Side-chain changes in a nanobody against a Saccharophagus degradans methyltransferase

Target, methylated-DNA-(protein)-cysteine S-methyltransferase: MSKDAIYIALAQIPQGKVVSYGELGRRAGLANAGRYVGTTLKQLPPNTQLPWHRVVNSKRELSFPEGSECHVRQRRRLEAEGIVFINGRIDKSNFIN

Starting nanobody: QVQLQESGGGLVQAGGSLTLSCAVSGLTSSNNVMGWFRQAPGKEREFVAAIISSDGRTYYTDSVKGRFTISRDNAKNTVFLQMNSLKPEDTAVYYCAALSNLPFFNVYDELDYLYWGQGTQVTVSS

In silico complex, binder last:
């Protein structure tokens, strides 16, 4: 199942690094799958240990609306890992594409 | 706007009991998670207990299982932490916290809780 391949790839993204939805798809063996990756991540169960917070858009920005609970949750998890946001964007040094 | 206010803290002898309350206002979703965290002097804040409103599932850190009970008043937006068989090791500032029923949450992780109370001190003397 492509879903399992996405979860396996996600588990390997290191602390302090982020990937795009498209790049996570490619690591899972899928071309042009960014939308599918996003849908698949939303199916993660509560209390998952998989690092969903390390997946961002291709502009190195969080995809959730600013001020939403998911945006705040993701930002805080990344900041706790040492990631700094400048104008809502994560530095290229933390981005694995 | 969401506000959480703890009450019920105080000084209690070891072996005693205490009930903490958390009054919640402004939380519009019926599907939310309410949690209790605590911070002892010189230690990081740690998870104590949580309750998921939609199905009533409860979660506890191992050191409080069998002694603490989290509950929710269905008629009011109030969450309780009943603390029995208190030990000096339970001495801490206790914080009420909340998150909405959105995907991507872990009840044990304080980073997932958007809203926090001011804290209430619990001191257990031996």
């Amino acid at each position: 199942m492509s879903k399992d391949a996405i979860y396996i790839a996600l588990a390997q993204i290191p602390q302090g690094k982020v990937v795009s939805y498209g790049e996570l798809g490619r690591r899972a063996g899928l071309a042009n799958a960014g939308r599918y990756v996003g849908t698949t991540l939303k199916q993660l169960p509560p209390n998952t240990q998989l690092p969903w917070h390390r997946v961002v858009n291709s502009k190195r920005e969080l995809s959730f609306p600013e001020g939403s609970e998911c945006h705040v949750r993701q930002r805080r998890r990344l900041e706790a890992e040492g990631i700094v946001f400048i104008n809502g964007r994560i530095d290229k040094s933390n981005f694995i594409n | 706007q969401v506000q959480l206010q703890e009450s019920g803290g105080g000084l209690v002898q070891a072996g005693g009991s205490l009930t903490l309350s958390c009054a919640v206002s402004g939380l519009t979703s019926s599907n939310n998670v309410m949690g209790w965290f605590r911070q002892a002097p010189g230690k990081e804040r740690e998870f104590v207990a949580a309750i998921i409103s939609s199905d009533g599932r409860t979660y506890y850190t191992d050191s409080v299982k069998g002694r603490f009970t989290i509950s929710r008043d269905n008629a009011k937006n109030t969450v309780f932490l009943q603390m029995n068989s208190l030990k000096p090791e339970d001495t801490a500032v206790y914080y009420c916290a909340a998150l909405s029923n959105l995907p991507f949450f872990n009840v044990y992780d304080e980073l997932d809780y958007l809203y926090w109370g001011q804290g209430t001190q619990v001191t257990v003397s031996s």

The site combines helical target residues (L41, K42, E69, C70, V72, R73, R76, R77) with loop residues (P46, N47, W52, F64). The nanobody engages it through CDR3, where all changes lie except those at CDR2 positions 55 and 59. Numbering is sequential along each chain, not an antibody scheme, and residues belong to the binder unless labelled as the target's. All structures and binding outcomes here are computed, not measured. Each design is compared with the parent, the best design so far.

1. Y59L+L102F+F105S. Y59 grazes target N47, L102 rests on target C70, and F105 lies against target P46 while pairing backbones with N47. Computed binding goes down sharply. No reliable pose emerges; serine probably cannot replace a ring against proline.

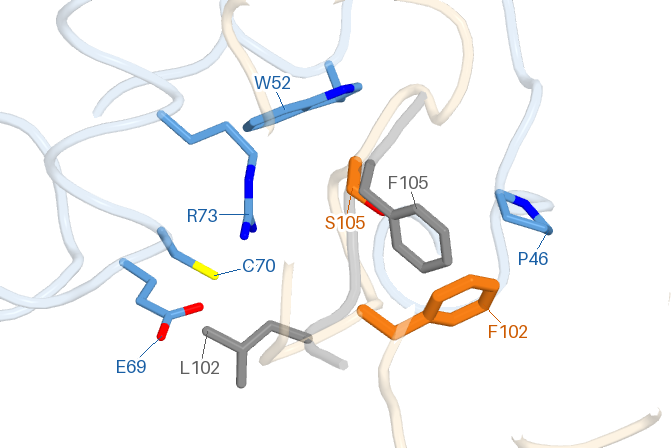
F105S and L102F near target P46 and C70, with old side chains gray, new ones orange and target residues blue. In every panel, a dashed line is a polar contact in that particular model; the discussion ignores those that don't recur across predictions.

2. Y59N+F105L+N106E. These positions all meet the target's P46–N47 loop, N106 by leaning on N47. The design ranks far lower and cannot be placed with confidence. Leucine keeps position 105 hydrophobic, so ring shape may matter, although the other changes could be responsible.

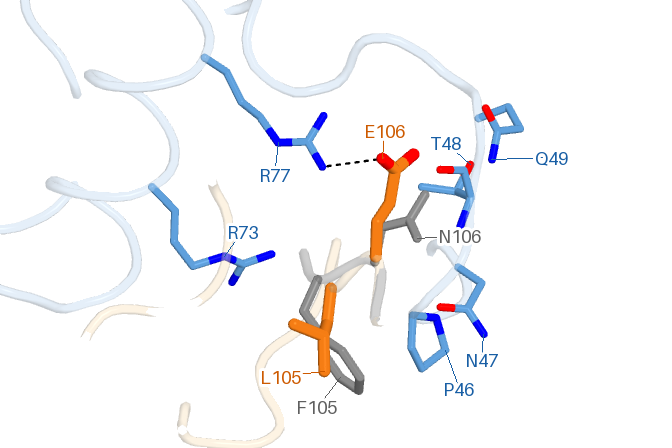
F105L and N106E near target P46, N47 and T48.

3. F104E+F105L+V107I. F104 nestles among target L41, K42, W52 and F64, beside F105, and the V107 backbone hydrogen-bonds to target N47. The combination is predicted to be strongly deleterious. The pose is uncertain, plausibly because burying a carboxylate in a largely hydrophobic pocket is costly.

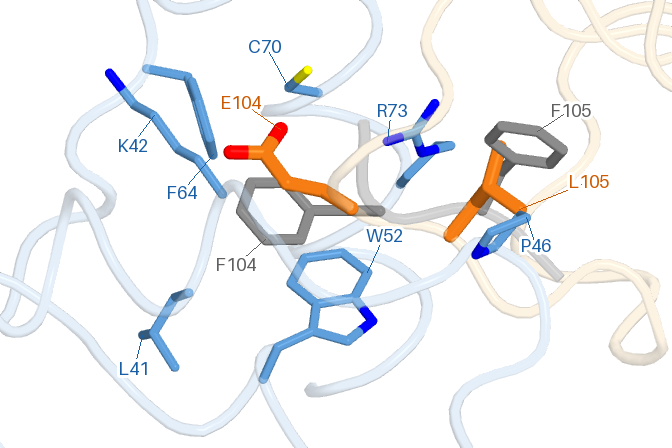
F104E and F105L near target L41, P46, W52 and F64.

4. Y59H+L102Q+L114N. Besides Y59 and L102, this replaces L114, which covers target E69 and V72. The design ranks lower, with no dependable pose. Exchanging both leucines for amides probably sacrifices nonpolar contact.

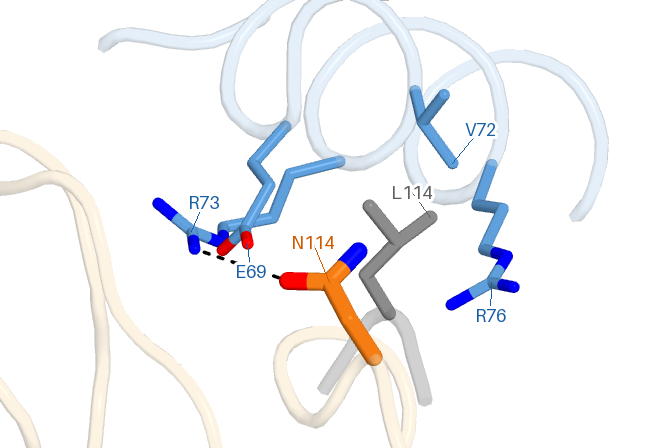
L114N near target E69 and V72.

5. L99Q+S100Y+L102R. L99 brushes target E69 and R73, S100 hydrogen-bonds to E69 through backbone and side chain, and L102 meets target C70. The modelled interface deteriorates greatly, leaving no settled pose. Tyrosine may be too bulky for serine's close approach.

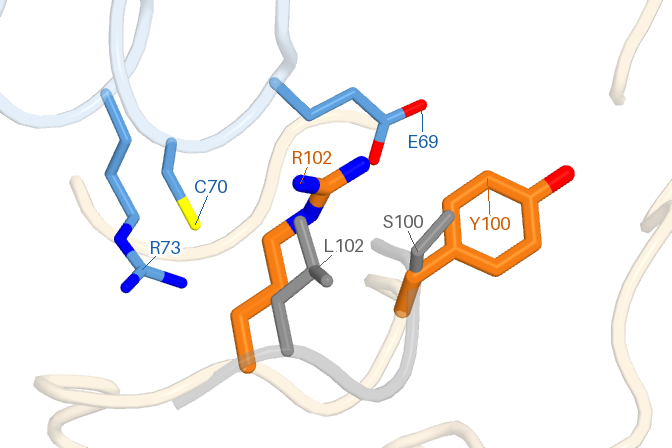
L102R and S100Y near target E69, C70 and R73.

6. P103G+N106E+L114K. The P103 backbone bonds to target R73, while N106 touches target N47 and L114 target E69 and V72. Computed binding falls steeply, and placement is unreliable. Glycine may loosen the loop, and lysine may suit target V72 poorly.

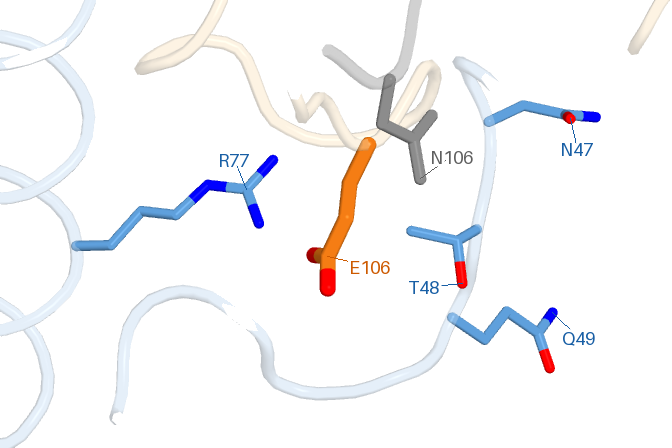
N106E near target N47, T48 and Q49.

7. L102P+P103T+L111V. The original residues contact target C70, R73 and R76, respectively. The set is predicted to be neutral, so the parent stays. P102 has no steady contact, T103 keeps the R73 bond, and V111 reaches target R76 and R77. New hydrogen bonds from N101 and N106 may offset those that F105 and V107 lose with target N47.

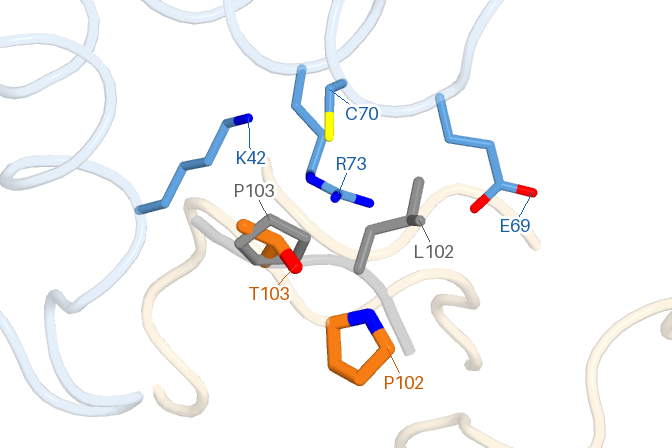
P103T and L102P near target C70 and R73.

8. L99D+D112Y+Y115W. L99 lies at the interface edge, D112 bonds to target R73 and salt-bridges target R77, and Y115 rests on target E69. The design ranks much lower and lacks a credible pose. Likely costs are the missing salt bridge and a new acid near E69.

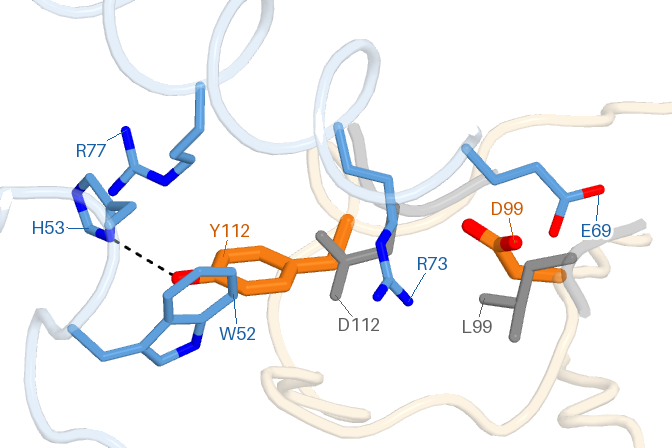
D112Y and L99D near target E69, R73 and R77.

9. D55G+P103Q+F104Y. D55 has no steady contact, P103 bonds to target R73, and F104 fills the hydrophobic pocket. The modelled interface improves, and this design becomes the parent. G55 stays out of contact. Q103 keeps the R73 bond, touches target C70 and hydrogen-bonds to the target K42 backbone. Y104 retains the pocket, adding target L44 and a backbone bond to R73. Polar bonds around a preserved ring probably help, though no change is isolated.

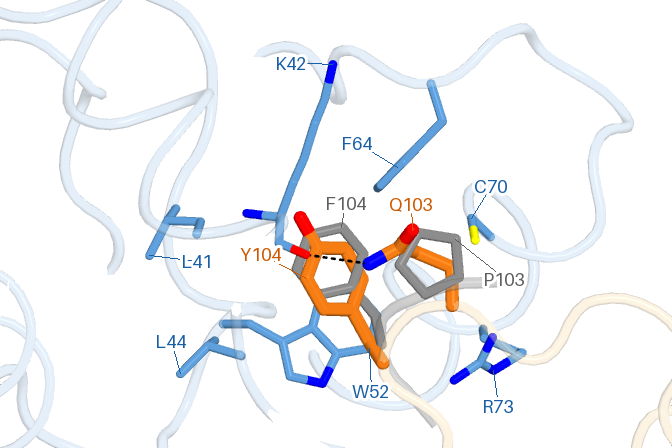
F104Y and P103Q near target K42, L44, W52, F64 and R73.

10. L99T+L102P+Y108R. In this parent, L99 leans on target R73, L102 has no steady contact, and Y108 meets target N47. Computed binding goes down. T99 hydrogen-bonds to target E69 and R73, but P102 and R108 only skim the target. Lost contacts, including Y104 with target L44 and V107 with N47, may outweigh the new bonds.

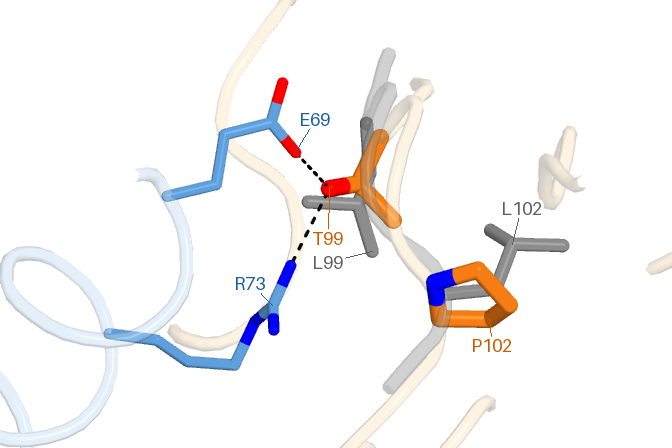
L99T and L102P near target E69 and R73.

11. N101Q+F105M+Y115R. The N101 backbone bonds to target E69 and R73, F105 holds the target's P46–N47 loop, and Y115 hydrogen-bonds to E69. Together the changes are predicted to be highly deleterious. No pose is well defined; flexible methionine may be another poor substitute for the ring.

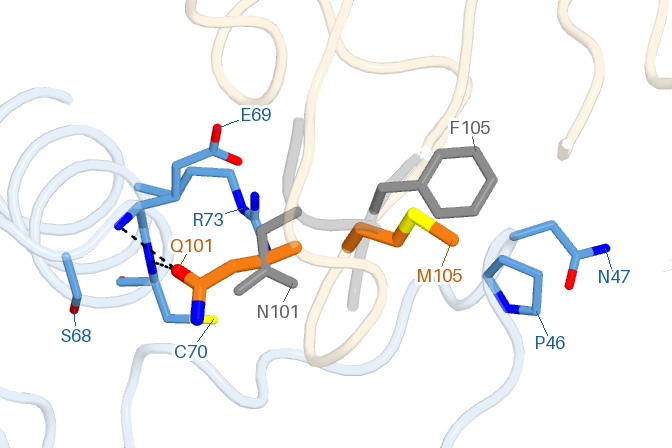
N101Q and F105M near target P46, N47 and E69.

12. S100R+N101M+Y104F. S100 and N101 both bond to target E69, and Y104 occupies the pocket. The design ranks far lower. R100 forms a salt bridge with E69, but M101 disengages, and F104 loses target K42 and the backbone bond to R73. The new charge pair apparently cannot replace the close hydrogen-bond network.

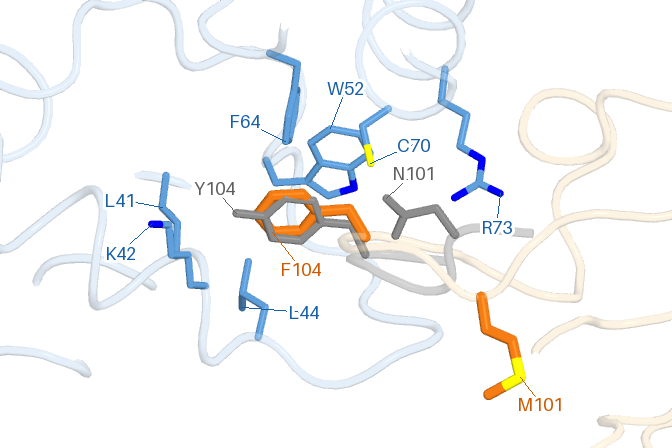
Y104F and N101M near target K42, W52, F64 and R73.

13. S100K+N106G+L111P. These residues contact target E69, N47 and R77, respectively. The modelled interface deteriorates severely, with no trustworthy pose. Lysine may crowd position 100, while glycine and proline may disturb the loop's shape.

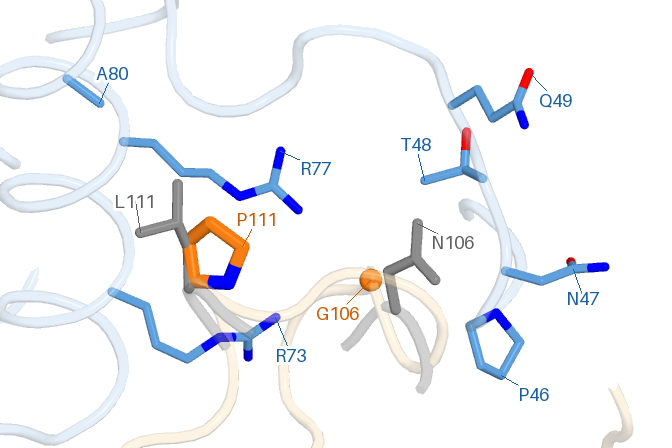
N106G and L111P near target N47 and R77.

14. N101S+Y108R+D109V. N101 bonds to target E69 and R73, Y108 touches target N47, and D109 salt-bridges target R77. Computed binding goes up substantially, making this the parent. S101 keeps both bonds, R108 has no steady contact, and V109 lies against R77. Y59 and F105 now press on N47, and Y104 bonds to the target K42 backbone. Better seating may explain the gain, but Y108R and that K42 bond also occur in design 10, so the cause is unresolved.

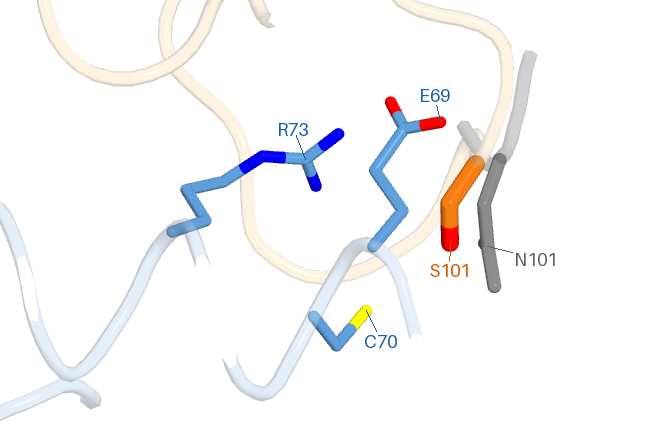
N101S near target E69, C70 and R73.

15. S101D+Q103G+N106E. S101 bonds to target E69 and R73, Q103 bonds to target K42 and R73, and N106 grazes the target's N47 loop. A large drop in computed binding follows. D101 disengages, perhaps repelled by E69, while G103 and E106 make only glancing contact. F105 also loses its backbone pairing with target N47 and T48.

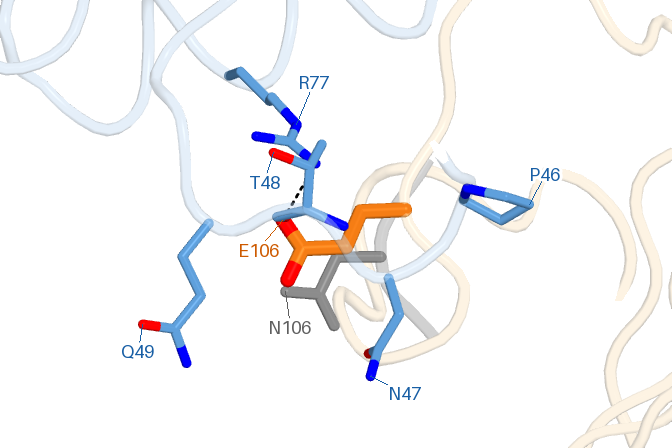
N106E near target N47, T48 and Q49.

16. V109D+D112E+Y115D. V109 and D112 both engage target R77, D112 also holds target R73, and Y115 brushes target E69. The design ranks much lower, without a convincing pose. Earlier parents accommodate D109, so the longer E112 or repulsion between D115 and E69 more likely explains the uncertain placement.

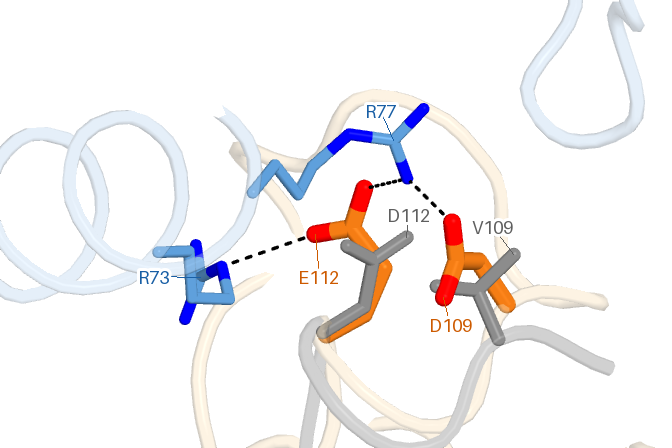
D112E and V109D near target R73 and R77.

17. Q103L+Y104I+L114Q. Q103 and Y104 bond to the target K42 backbone, Y104 fills the pocket, and L114 covers target E69 and V72. The set is predicted to be markedly deleterious. L103 trades hydrogen bonds for packing, I104 loses target L41, L44 and F64, and Q114 loses V72. Isoleucine probably underfills the pocket.

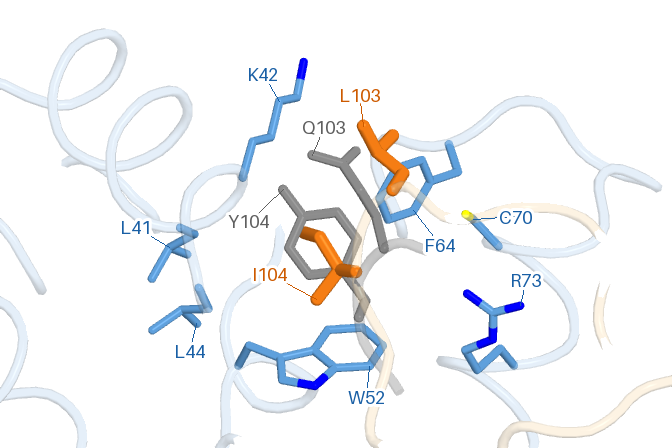
Y104I and Q103L near target L41, K42, W52 and F64.

18. Y104R+F105V+L111F. Y104 sits in the pocket, F105 on target P46 and N47, and L111 on target R76. The modelled interface deteriorates considerably. R104 loses target L41 and L44, V105 keeps its backbone pairing but stops packing against N47, and F111 adds target A80. The backbone bonds from S100 and S101 to target E69 disappear, suggesting that the loop shifts without its two rings.

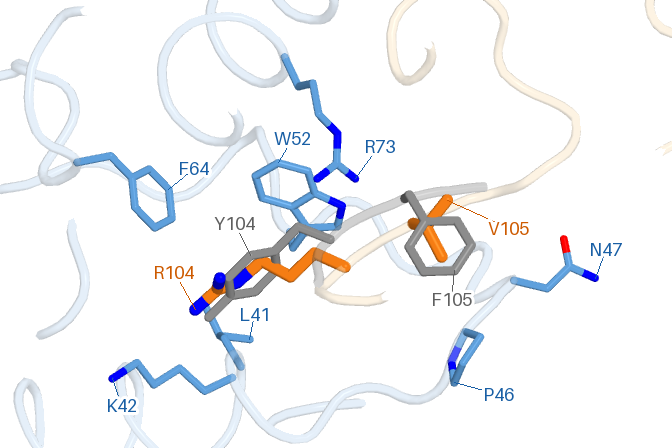
Y104R and F105V near target L41, P46, N47 and W52.

Design 14 is the best overall, carrying D55G+N101S+P103Q+F104Y+Y108R+D109V. It ranks far above the start, and its interface is predicted with confidence.

Final nanobody: QVQLQESGGGLVQAGGSLTLSCAVSGLTSSNNVMGWFRQAPGKEREFVAAIISSGGRTYYTDSVKGRFTISRDNAKNTVFLQMNSLKPEDTAVYYCAALSSLQYFNVRVELDYLYWGQGTQVTVSS

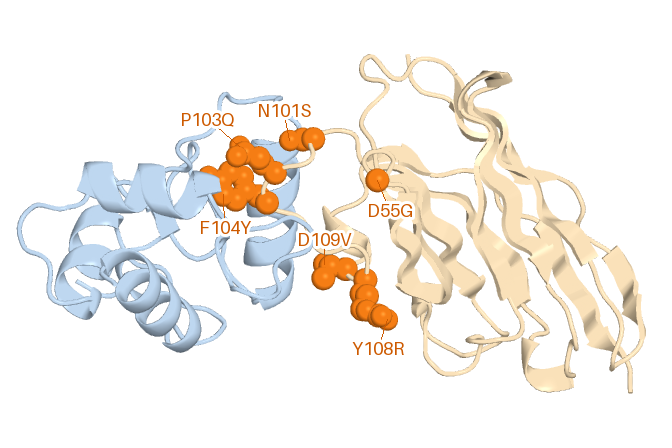
The final complex, with the target pale blue, the binder pale orange and side chains that differ from the start as orange spheres.

Because every design combines changes, preferences at single positions are inferences. The predictions favor two adjacent aromatics: tyrosine at 104, in the pocket of target L41, K42, L44, W52 and F64, and phenylalanine at 105, against target P46 and N47. They also favor small polar residues at 100 and 101 beside target E69, and glutamine at 103 reaching the target K42 backbone. Along the target's arginine-rich helix, they favor aspartate at 112 for R73 and R77, with aliphatic side chains at 109, 111 and 114 against R77, R76 and V72.

The predictions disfavor nonaromatic residues at 104 or 105, long side chains at 100 or 101, glycine at 103, polar residues at 114, and added acids at 106 or near target E69. Close fit and backbone hydrogen bonds appear to matter more here than extra salt bridges.